Reshaping an antibody interface against ECM15

The starting design was an antibody Fv modeled against the UPF0045 protein ECM15 from Eremothecium gossypii. It sat on a largely helical surface, with the heavy chain supplying most of the contacts and the light chain reaching an adjoining loop and strand.

Target: MSKLHTLVDICMVPLGTSSPSVSDYVTKIEKRIRESHLKSTMHSFGTTIEGPWDEVMSLIGQLHEYSHELGYVRIHTEMRLGTRTDKQQTAQDKVDVVEKKLSDY

Starting design: VH: QVQLVQSGAEVKKPGASVKVSCKASGYTFTRYYIHWVRQAPGQGLEWMGYIIPGSGTAKYAQNFQDRVTMTRDTSISTAYMELSRLRSDDTAVYYCARPLDWVIPRDFAYWGQGTTVTVSS VL: DIVMSQSPSSLSASVGDRVTITCKSSQSLYYYSSNKNALAWYQQKPGKSPKLLIYWADKLESGVPDRFSGSGSGTDFTLTISSLQPEDFATYYCQQNHYEITFGQGTKLEIK

Computed backbone of the complex, before any changes:
Amino acid sequence: MSKLHTLVDICMVPLGTSSPSVSDYVTKIEKRIRESHLKSTMHSFGTTIEGPWDEVMSLIGQLHEYSHELGYVRIHTEMRLGTRTDKQQTAQDKVDVVEKKLSDY
Amino acid sequence: QVQLVQSGAEVKKPGASVKVSCKASGYTFTRYYIHWVRQAPGQGLEWMGYIIPGSGTAKYAQNFQDRVTMTRDTSISTAYMELSRLRSDDTAVYYCARPLDWVIPRDFAYWGQGTTVTVSS
Amino acid sequence: DIVMSQSPSSLSASVGDRVTITCKSSQSLYYYSSNKNALAWYQQKPGKSPKLLIYWADKLESGVPDRFSGSGSGTDFTLTISSLQPEDFATYYCQQNHYEITFGQGTKLEIK
Repeated sequence: MSKLHTLVDICMVPLGTSSPSVSDYVTKIEKRIRESHLKSTMHSFGTTIEGPWDEVMSLIGQLHEYSHELGYVRIHTEMRLGTRTDKQQTAQDKVDVVEKKLSDY
Repeated sequence: QVQLVQSGAEVKKPGASVKVSCKASGYTFTRYYIHWVRQAPGQGLEWMGYIIPGSGTAKYAQNFQDRVTMTRDTSISTAYMELSRLRSDDTAVYYCARPLDWVIPRDFAYWGQGTTVTVSS
Repeated sequence: DIVMSQSPSSLSASVGDRVTITCKSSQSLYYYSSNKNALAWYQQKPGKSPKLLIYWADKLESGVPDRFSGSGSGTDFTLTISSLQPEDFATYYCQQNHYEITFGQGTKLEIK
């Protein structure tokens, strides 16, 4: 059993289309990521996903299968992955607390 | 229709092992985690771990880490949980469970019927 | 591990009553990044497997009667049955689905 705490920044892009539907694709992918129990943050160049290695990698594989079910035949994915062995859950919880305090203003 | 059908009841002596099977049907077996949860008589629910059938990777609850093995056979859409070095307090109903959605891997919408394991001397 | 505490341990009520069951977690289950609470409610009748009622704290599972509802955020959660029916006799469990899943100890609901 892997004990790796994983942070990945991922950008999934369908190939072979110049259609405006790329924004629709990105929206569908982000929606599925947010429906997972893994912590995620969308930003201007992709989405950061955080959690156990096996769950993160399983989700990414499932997103590729989902992409093909949507009718996209080729998917290019860029990822930057980091792992650590000293992370506790509280680091992201502290960021969430700050964001709540900001939203209350 | 999603179904999880488990193997039948088992009676075991202390120190033995038990292997419970969970045959899945009605969905793509490799797309969803399979969790194992047990319930001792008159007690609540206790999570034991999960297996990711696509990769075969398993994660175990800390209390079971040294005694449980979770495996699967994708050719027959079946998951297995084996608990070794059985004690009398392992007497329980053992359930397999599947998540609601492949993105929601921890909310159990589908359950097997349960397998009663009795450990007695 | 996140400890889940349910209250009450048991209760008796009459058909038609409004019933509330509470569940408290030792840590917040709220994620600002996803705006979700990682909590589920299950119903279990004697001799049967558990049945999922509520997920993400307040989402009603398909086929569950709308007299059931979930509410709460952070550490404090409530399952409500708005008008108790005879078939609602059961034990109810909350579950946090954080890193290592834990269940509340259960609340046994008896119909008078």

All complexes described here were computer models, and every binding outcome was predicted from them rather than measured. Residues are numbered sequentially along each chain, not by an antibody scheme.

In CDR-H3, heavy Trp102 lay against target Arg32, Gln62, Leu63 and Tyr66. Salt bridges joined heavy Asp101 to target Arg32, heavy Arg106 to target Glu55, and heavy Arg31 to target Glu65 and Glu69. Both chains met target His37.

The first design, light Y32D, was computed to be favorable and became the current lead. The CDR-L1 tyrosine had rested on target Asp96, whereas the aspartate had no steady partner. The benefit may have come from an accompanying shift in pose, which separated heavy Asp101 from the like-charged target Glu35, although it broke the bridge to target Glu65.

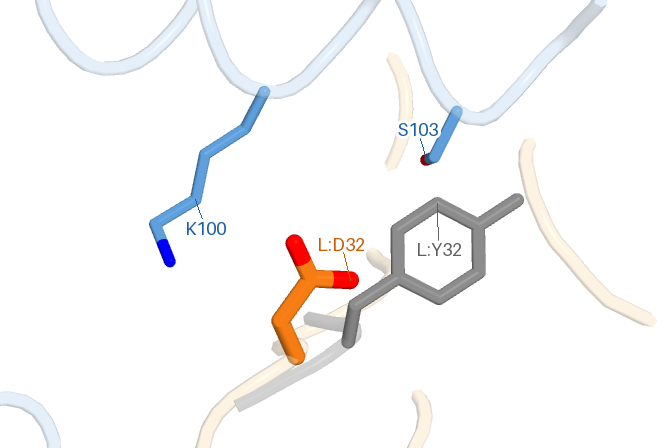
Light Y32D near target Lys100 and Ser103, with the old binder overlaid on the new pose, the old side chain gray, the new one orange and target residues blue. Only one of the repeated predictions is pictured each time, with dashes for its possible hydrogen bonds; a bond that most other predictions lack is treated as absent in the text.

Heavy R31G + heavy R106G + light H98D gave a large predicted loss. The arginines had paired with target Glu69 and Glu55, while the histidine had no regular contact. Removing positive charges and adding a negative one plausibly suited this acidic surface poorly, but the resulting pose was too uncertain to interpret.

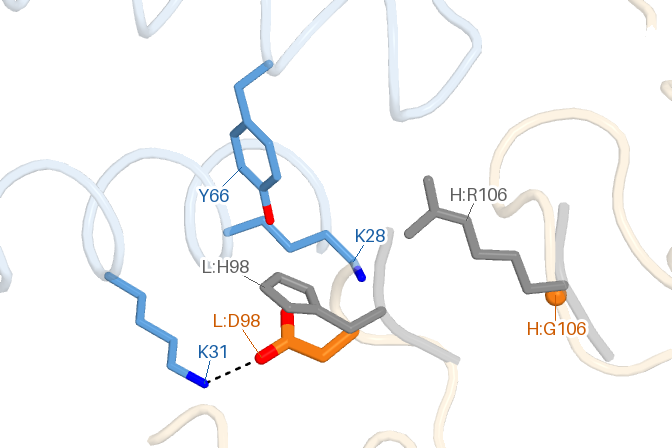
Light H98D and heavy R106G in overlay, with target Lys28, Lys31 and Tyr66.

Heavy V103A was computed to be neutral and was not kept. In CDR-H3, valine had packed against target Arg32, Glu35 and Ser36, while alanine instead formed a backbone-to-backbone hydrogen bond with Ser36. That bond may have been offset by lost packing and the return of heavy Asp101 toward target Glu35.

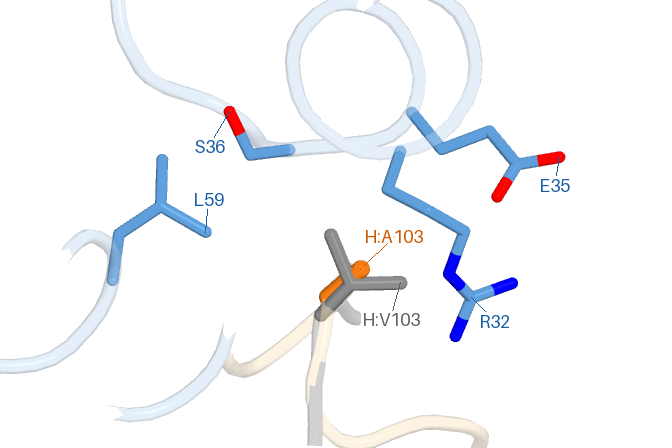
Heavy V103A beside target Arg32, Glu35, Ser36 and Leu59.

Heavy V103I + light Y99D was expected to hurt greatly. The valine already lay against the target, and the CDR-L3 tyrosine had only grazed target Asp93. Crowding by isoleucine and repulsion of aspartate were both possible, but no reliable pose emerged and neither mutation was tested alone.

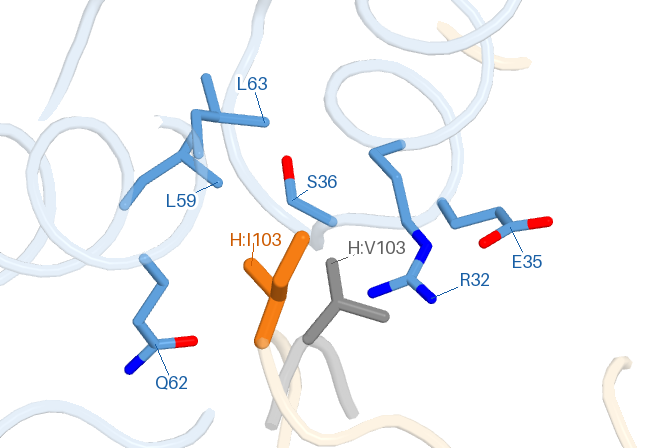
Heavy V103I with target Arg32, Glu35, Ser36, Leu59, Gln62 and Leu63.

Heavy T57A + heavy D101N + light A38G produced essentially no predicted change, so the lead stood. Heavy Ala57 kept threonine's contact with target Asp54, and light position 38 stayed off the target. Asparagine gave up the salt bridge to target Arg32, perhaps balanced by a restored bridge to target Glu65 and a hydrogen bond from heavy Lys59 to target Gln89.

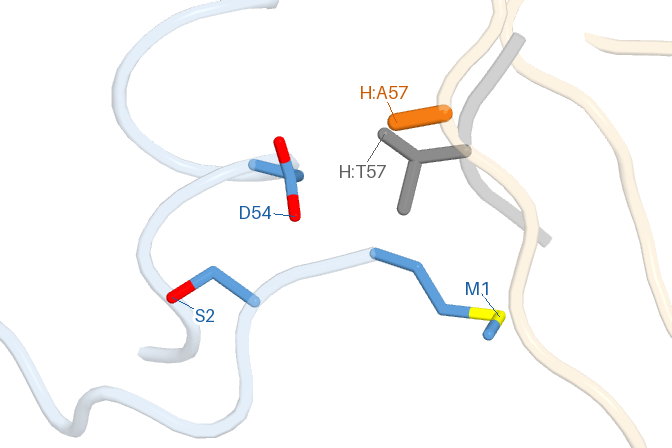
Heavy T57A beside target Met1, Ser2 and Asp54.

Light S28K was expected neither to help nor to hurt, and was set aside. Neither serine nor lysine engaged the target from this CDR-L1 position, so the added charge had no partner, although the pose moved and traded contacts elsewhere.

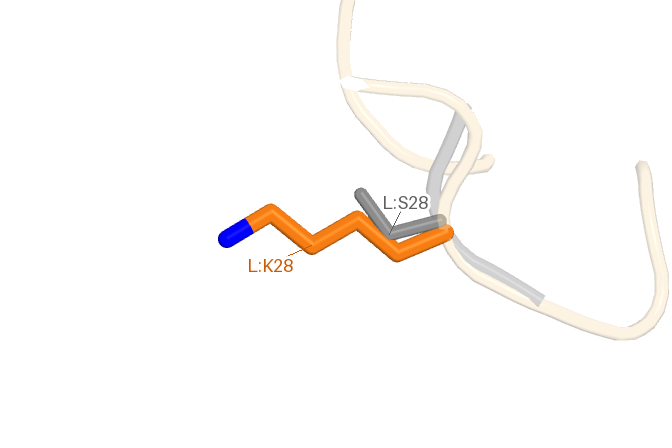
Light S28K in overlay, with no target residue near enough to draw.

Heavy T57A + heavy V103A + light S34N gave a large predicted gain and became the current lead. Heavy Ala57 touched target Met1 as well as Asp54, and heavy Ala103 again bonded to the backbone of target Ser36. Light Ser34 had only brushed target Arg34, but the longer asparagine packed against it and hydrogen-bonded to its backbone. Both alanines had appeared in neutral designs, which suggested a role for the asparagine or the combination without isolating either.

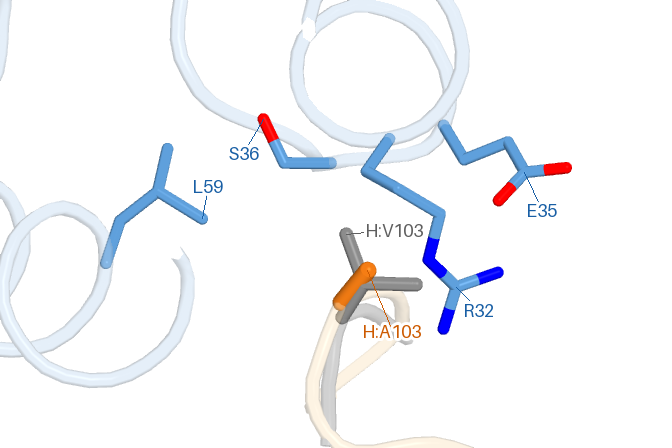
Heavy V103A with target Arg32, Glu35, Ser36 and Leu59.

Light W56N was computed to be slightly favorable and was carried forward. The CDR-L2 tryptophan had leaned on target His37, while asparagine made no lasting contact. The ring appeared dispensable, but the contacts did not explain the improvement.

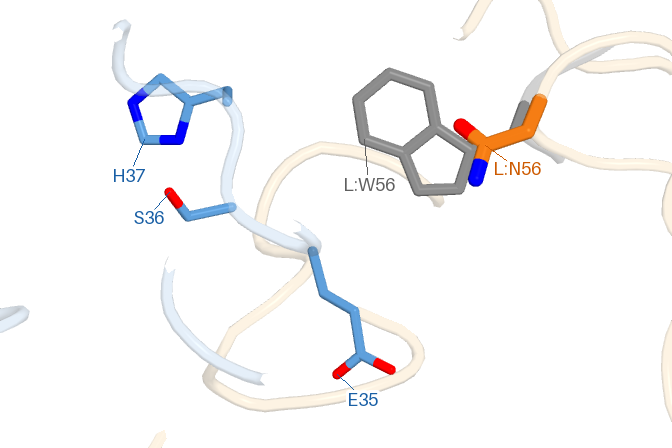
Light W56N near target Glu35, Ser36 and His37.

Light N56W + light H98Y was expected to hurt. Tryptophan returned to target His37 while heavy Pro105 lost its contact there, and light position 98 remained unengaged. The result agreed with the earlier mild preference for asparagine, though the tyrosine could also have contributed.

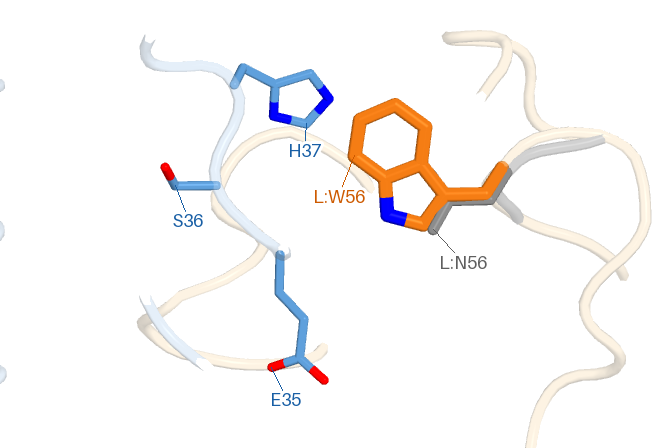
Light N56W in overlay, with target Glu35, Ser36 and His37.

Heavy W102H + light N34W was computed to be strongly unfavorable, and the antibody could no longer be placed with confidence. The smaller, more polar histidine probably could not replace tryptophan against target Leu63 and Tyr66. The light-chain mutation also put a bulky ring in place of the amide that had bonded to target Arg34, so either could have been responsible.

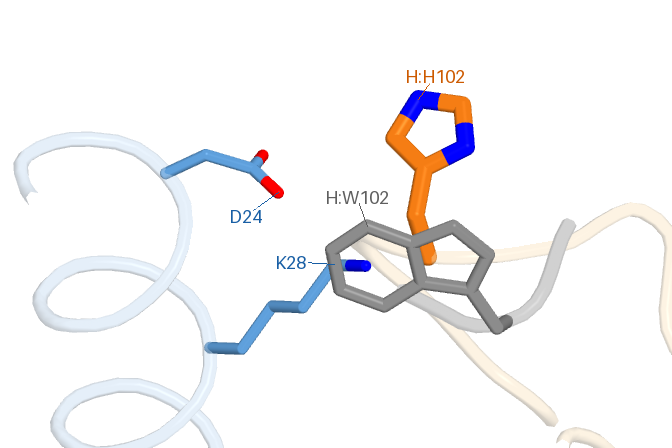
Heavy W102H in overlay, with target Asp24 and Lys28.

For heavy R106P + light N34D + light K36Y, the prediction was a large loss. The arginine had contacted target His37 and Glu55, the asparagine had bonded to target Arg34, and the lysine had skimmed target Arg34 and Glu35. Proline may have distorted CDR-H3, or a more negative CDR-L1 may have been repelled by target Glu35, but there was no dependable pose to check.

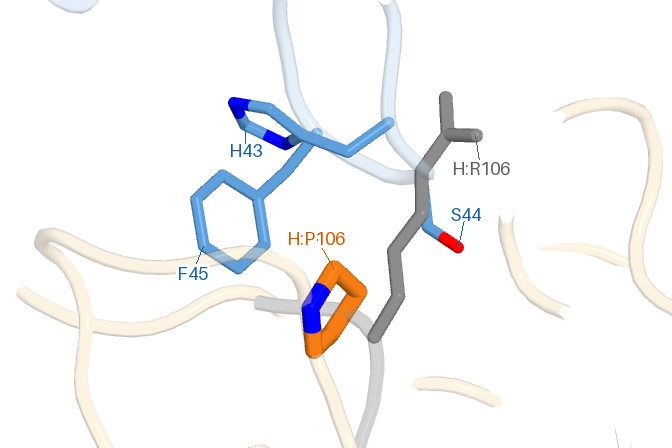
Heavy R106P in overlay, with target His43, Ser44 and Phe45.

Heavy G54S + heavy I104N was expected to help and became the current lead. In CDR-H2, serine lightly touched target Gln62 where glycine had no steady contact. In CDR-H3, isoleucine's contact with target Glu35 gave way to asparagine's with Ser36. Heavy Ala103 lost its backbone bond but packed against target Glu35, and heavy Trp102 reached target Leu59. Better seating of that ring may have mattered, though neither mutation could be credited alone.

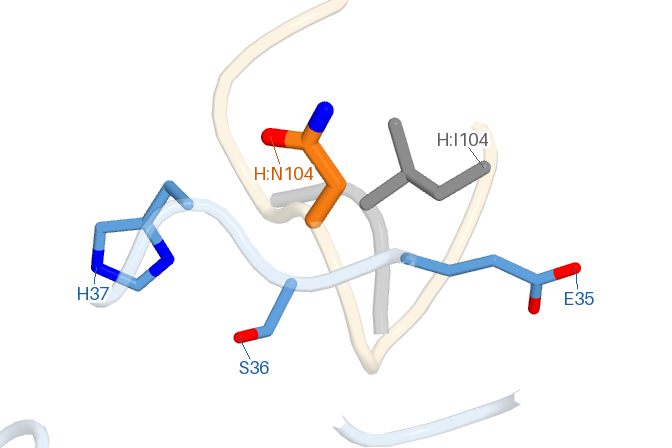
Heavy I104N beside target Glu35, Ser36 and His37.

The reversion heavy A103V was computed to be neutral, so alanine stayed. Valine retained the contacts with target Arg32 and Glu35 and added packing and a backbone hydrogen bond to target Ser36. Extra contacts thus did not guarantee stronger predicted binding.

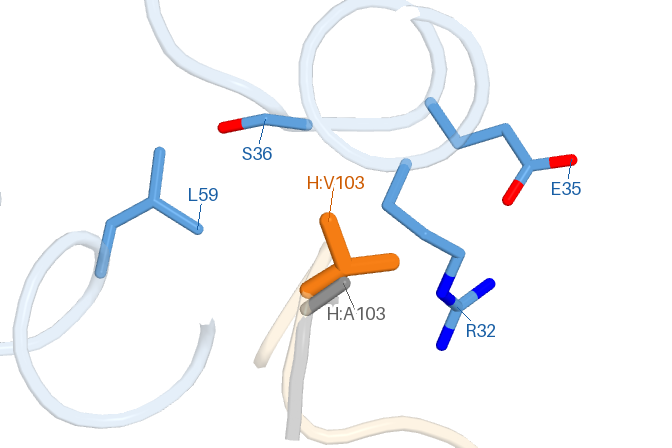
Heavy A103V with target Arg32, Glu35, Ser36 and Leu59.

Heavy I52F + heavy A58W + heavy P105I brought a large predicted loss. Phenylalanine kept the contact with target Ser58 but lost Asp54. Tryptophan covered target Met1, which alanine had scarcely reached, and Lys3. The new isoleucine added target Glu55 to proline's contact with His37. Extra bulk in CDR-H2, or losing proline's rigidity in CDR-H3, may have disturbed the fit.

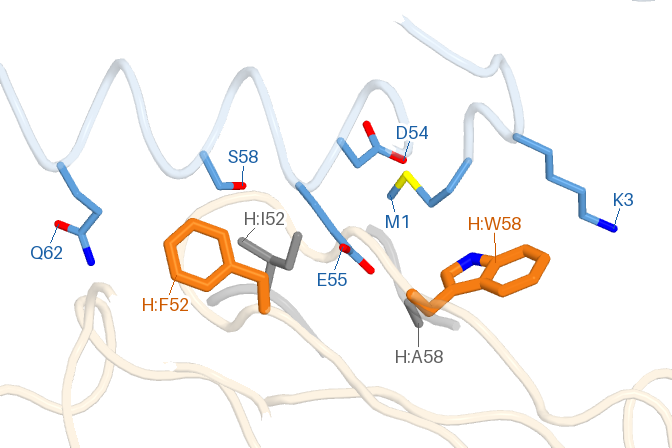
Heavy I52F and heavy A58W with target Met1, Lys3, Asp54, Glu55, Ser58 and Gln62.

Heavy R106T was expected to make little difference and was not adopted. Threonine lost both the packing against target His37 and the salt bridge to target Glu55, while light Lys36 gained a possibly compensating hydrogen bond to the backbone of target Glu35. Losing that bridge therefore seemed insufficient to explain the earlier losses involving heavy Arg106.

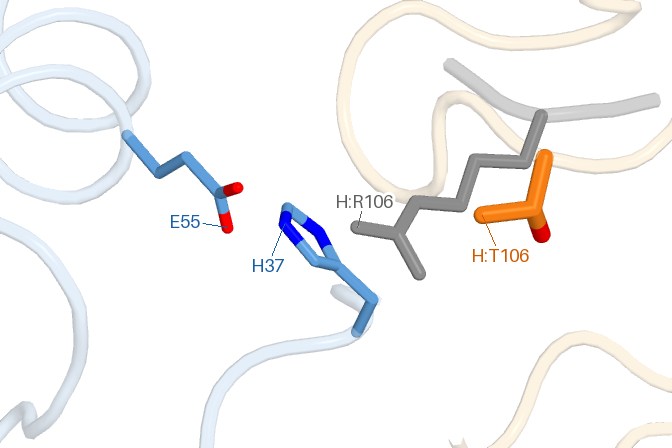
Heavy R106T near target His37 and Glu55.

Heavy T30Q + heavy Y50I + heavy R106Y was computed to be highly unfavorable and yielded no trustworthy pose. The threonine's backbone had bonded to target Gln62, while heavy Tyr50 and Arg106 had both held target Glu55. Removing both polar partners of that carboxylate may have cost more than removing arginine alone, though the new side chains could also have fitted badly.

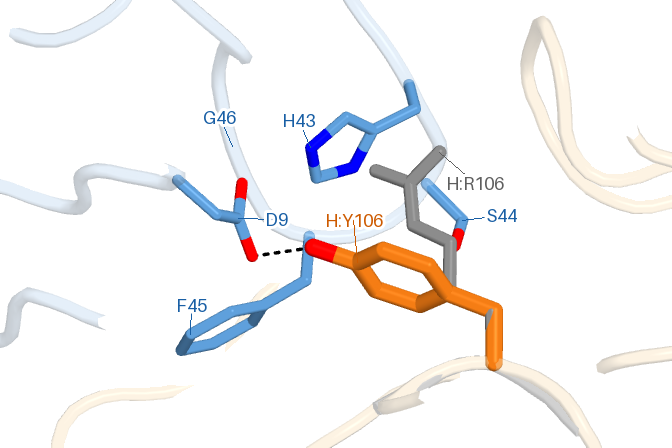
Heavy R106Y in overlay, with target Asp9, His43, Ser44, Phe45 and Gly46.

The best design overall carried heavy G54S + T57A + V103A + I104N and light Y32D + S34N + W56N. It showed a large predicted gain over the start, with a confidently modeled interface.

Final design: VH: QVQLVQSGAEVKKPGASVKVSCKASGYTFTRYYIHWVRQAPGQGLEWMGYIIPSSGAAKYAQNFQDRVTMTRDTSISTAYMELSRLRSDDTAVYYCARPLDWANPRDFAYWGQGTTVTVSS VL: DIVMSQSPSSLSASVGDRVTITCKSSQSLYYDSNNKNALAWYQQKPGKSPKLLIYNADKLESGVPDRFSGSGSGTDFTLTISSLQPEDFATYYCQQNHYEITFGQGTKLEIK

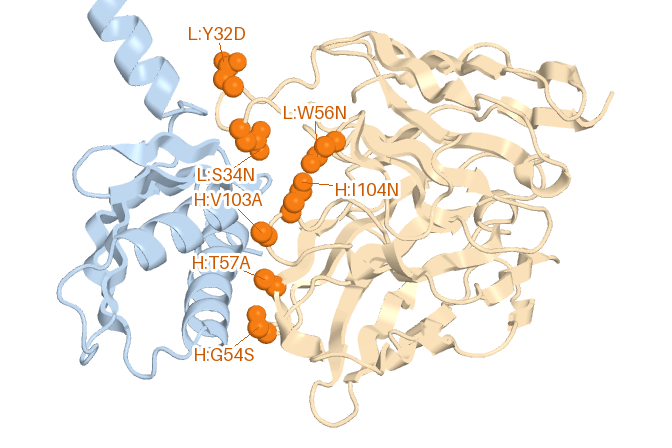
The final complex, with the target pale blue, the binder pale orange and side chains that differ from the start as orange spheres.

For this target, the predictions favored an interface built around a large aromatic side chain, heavy Trp102, lying against target Arg32, Leu59, Gln62, Leu63 and Tyr66. Around it, heavy Arg31 supplied a positive charge for target Glu69, and heavy Tyr50 a hydrogen bond for target Glu55. These residues were changed only in combinations, so their individual importance remained an inference.

The favored design also had compact residues at heavy 54 and 57, asparagine at heavy 104, and an amide at light 34 to bond with the backbone of target Arg34 and Ser36. Single mutations favored aspartate over tyrosine at light 32 and, slightly, asparagine over tryptophan at light 56. Heavy 103 accepted alanine or valine, and heavy 106 arginine or threonine. The predictions argued against combinations that stripped several partners from the target's glutamates, replaced heavy Trp102 together with light Asn34, or enlarged CDR-H2 side chains while removing heavy Pro105.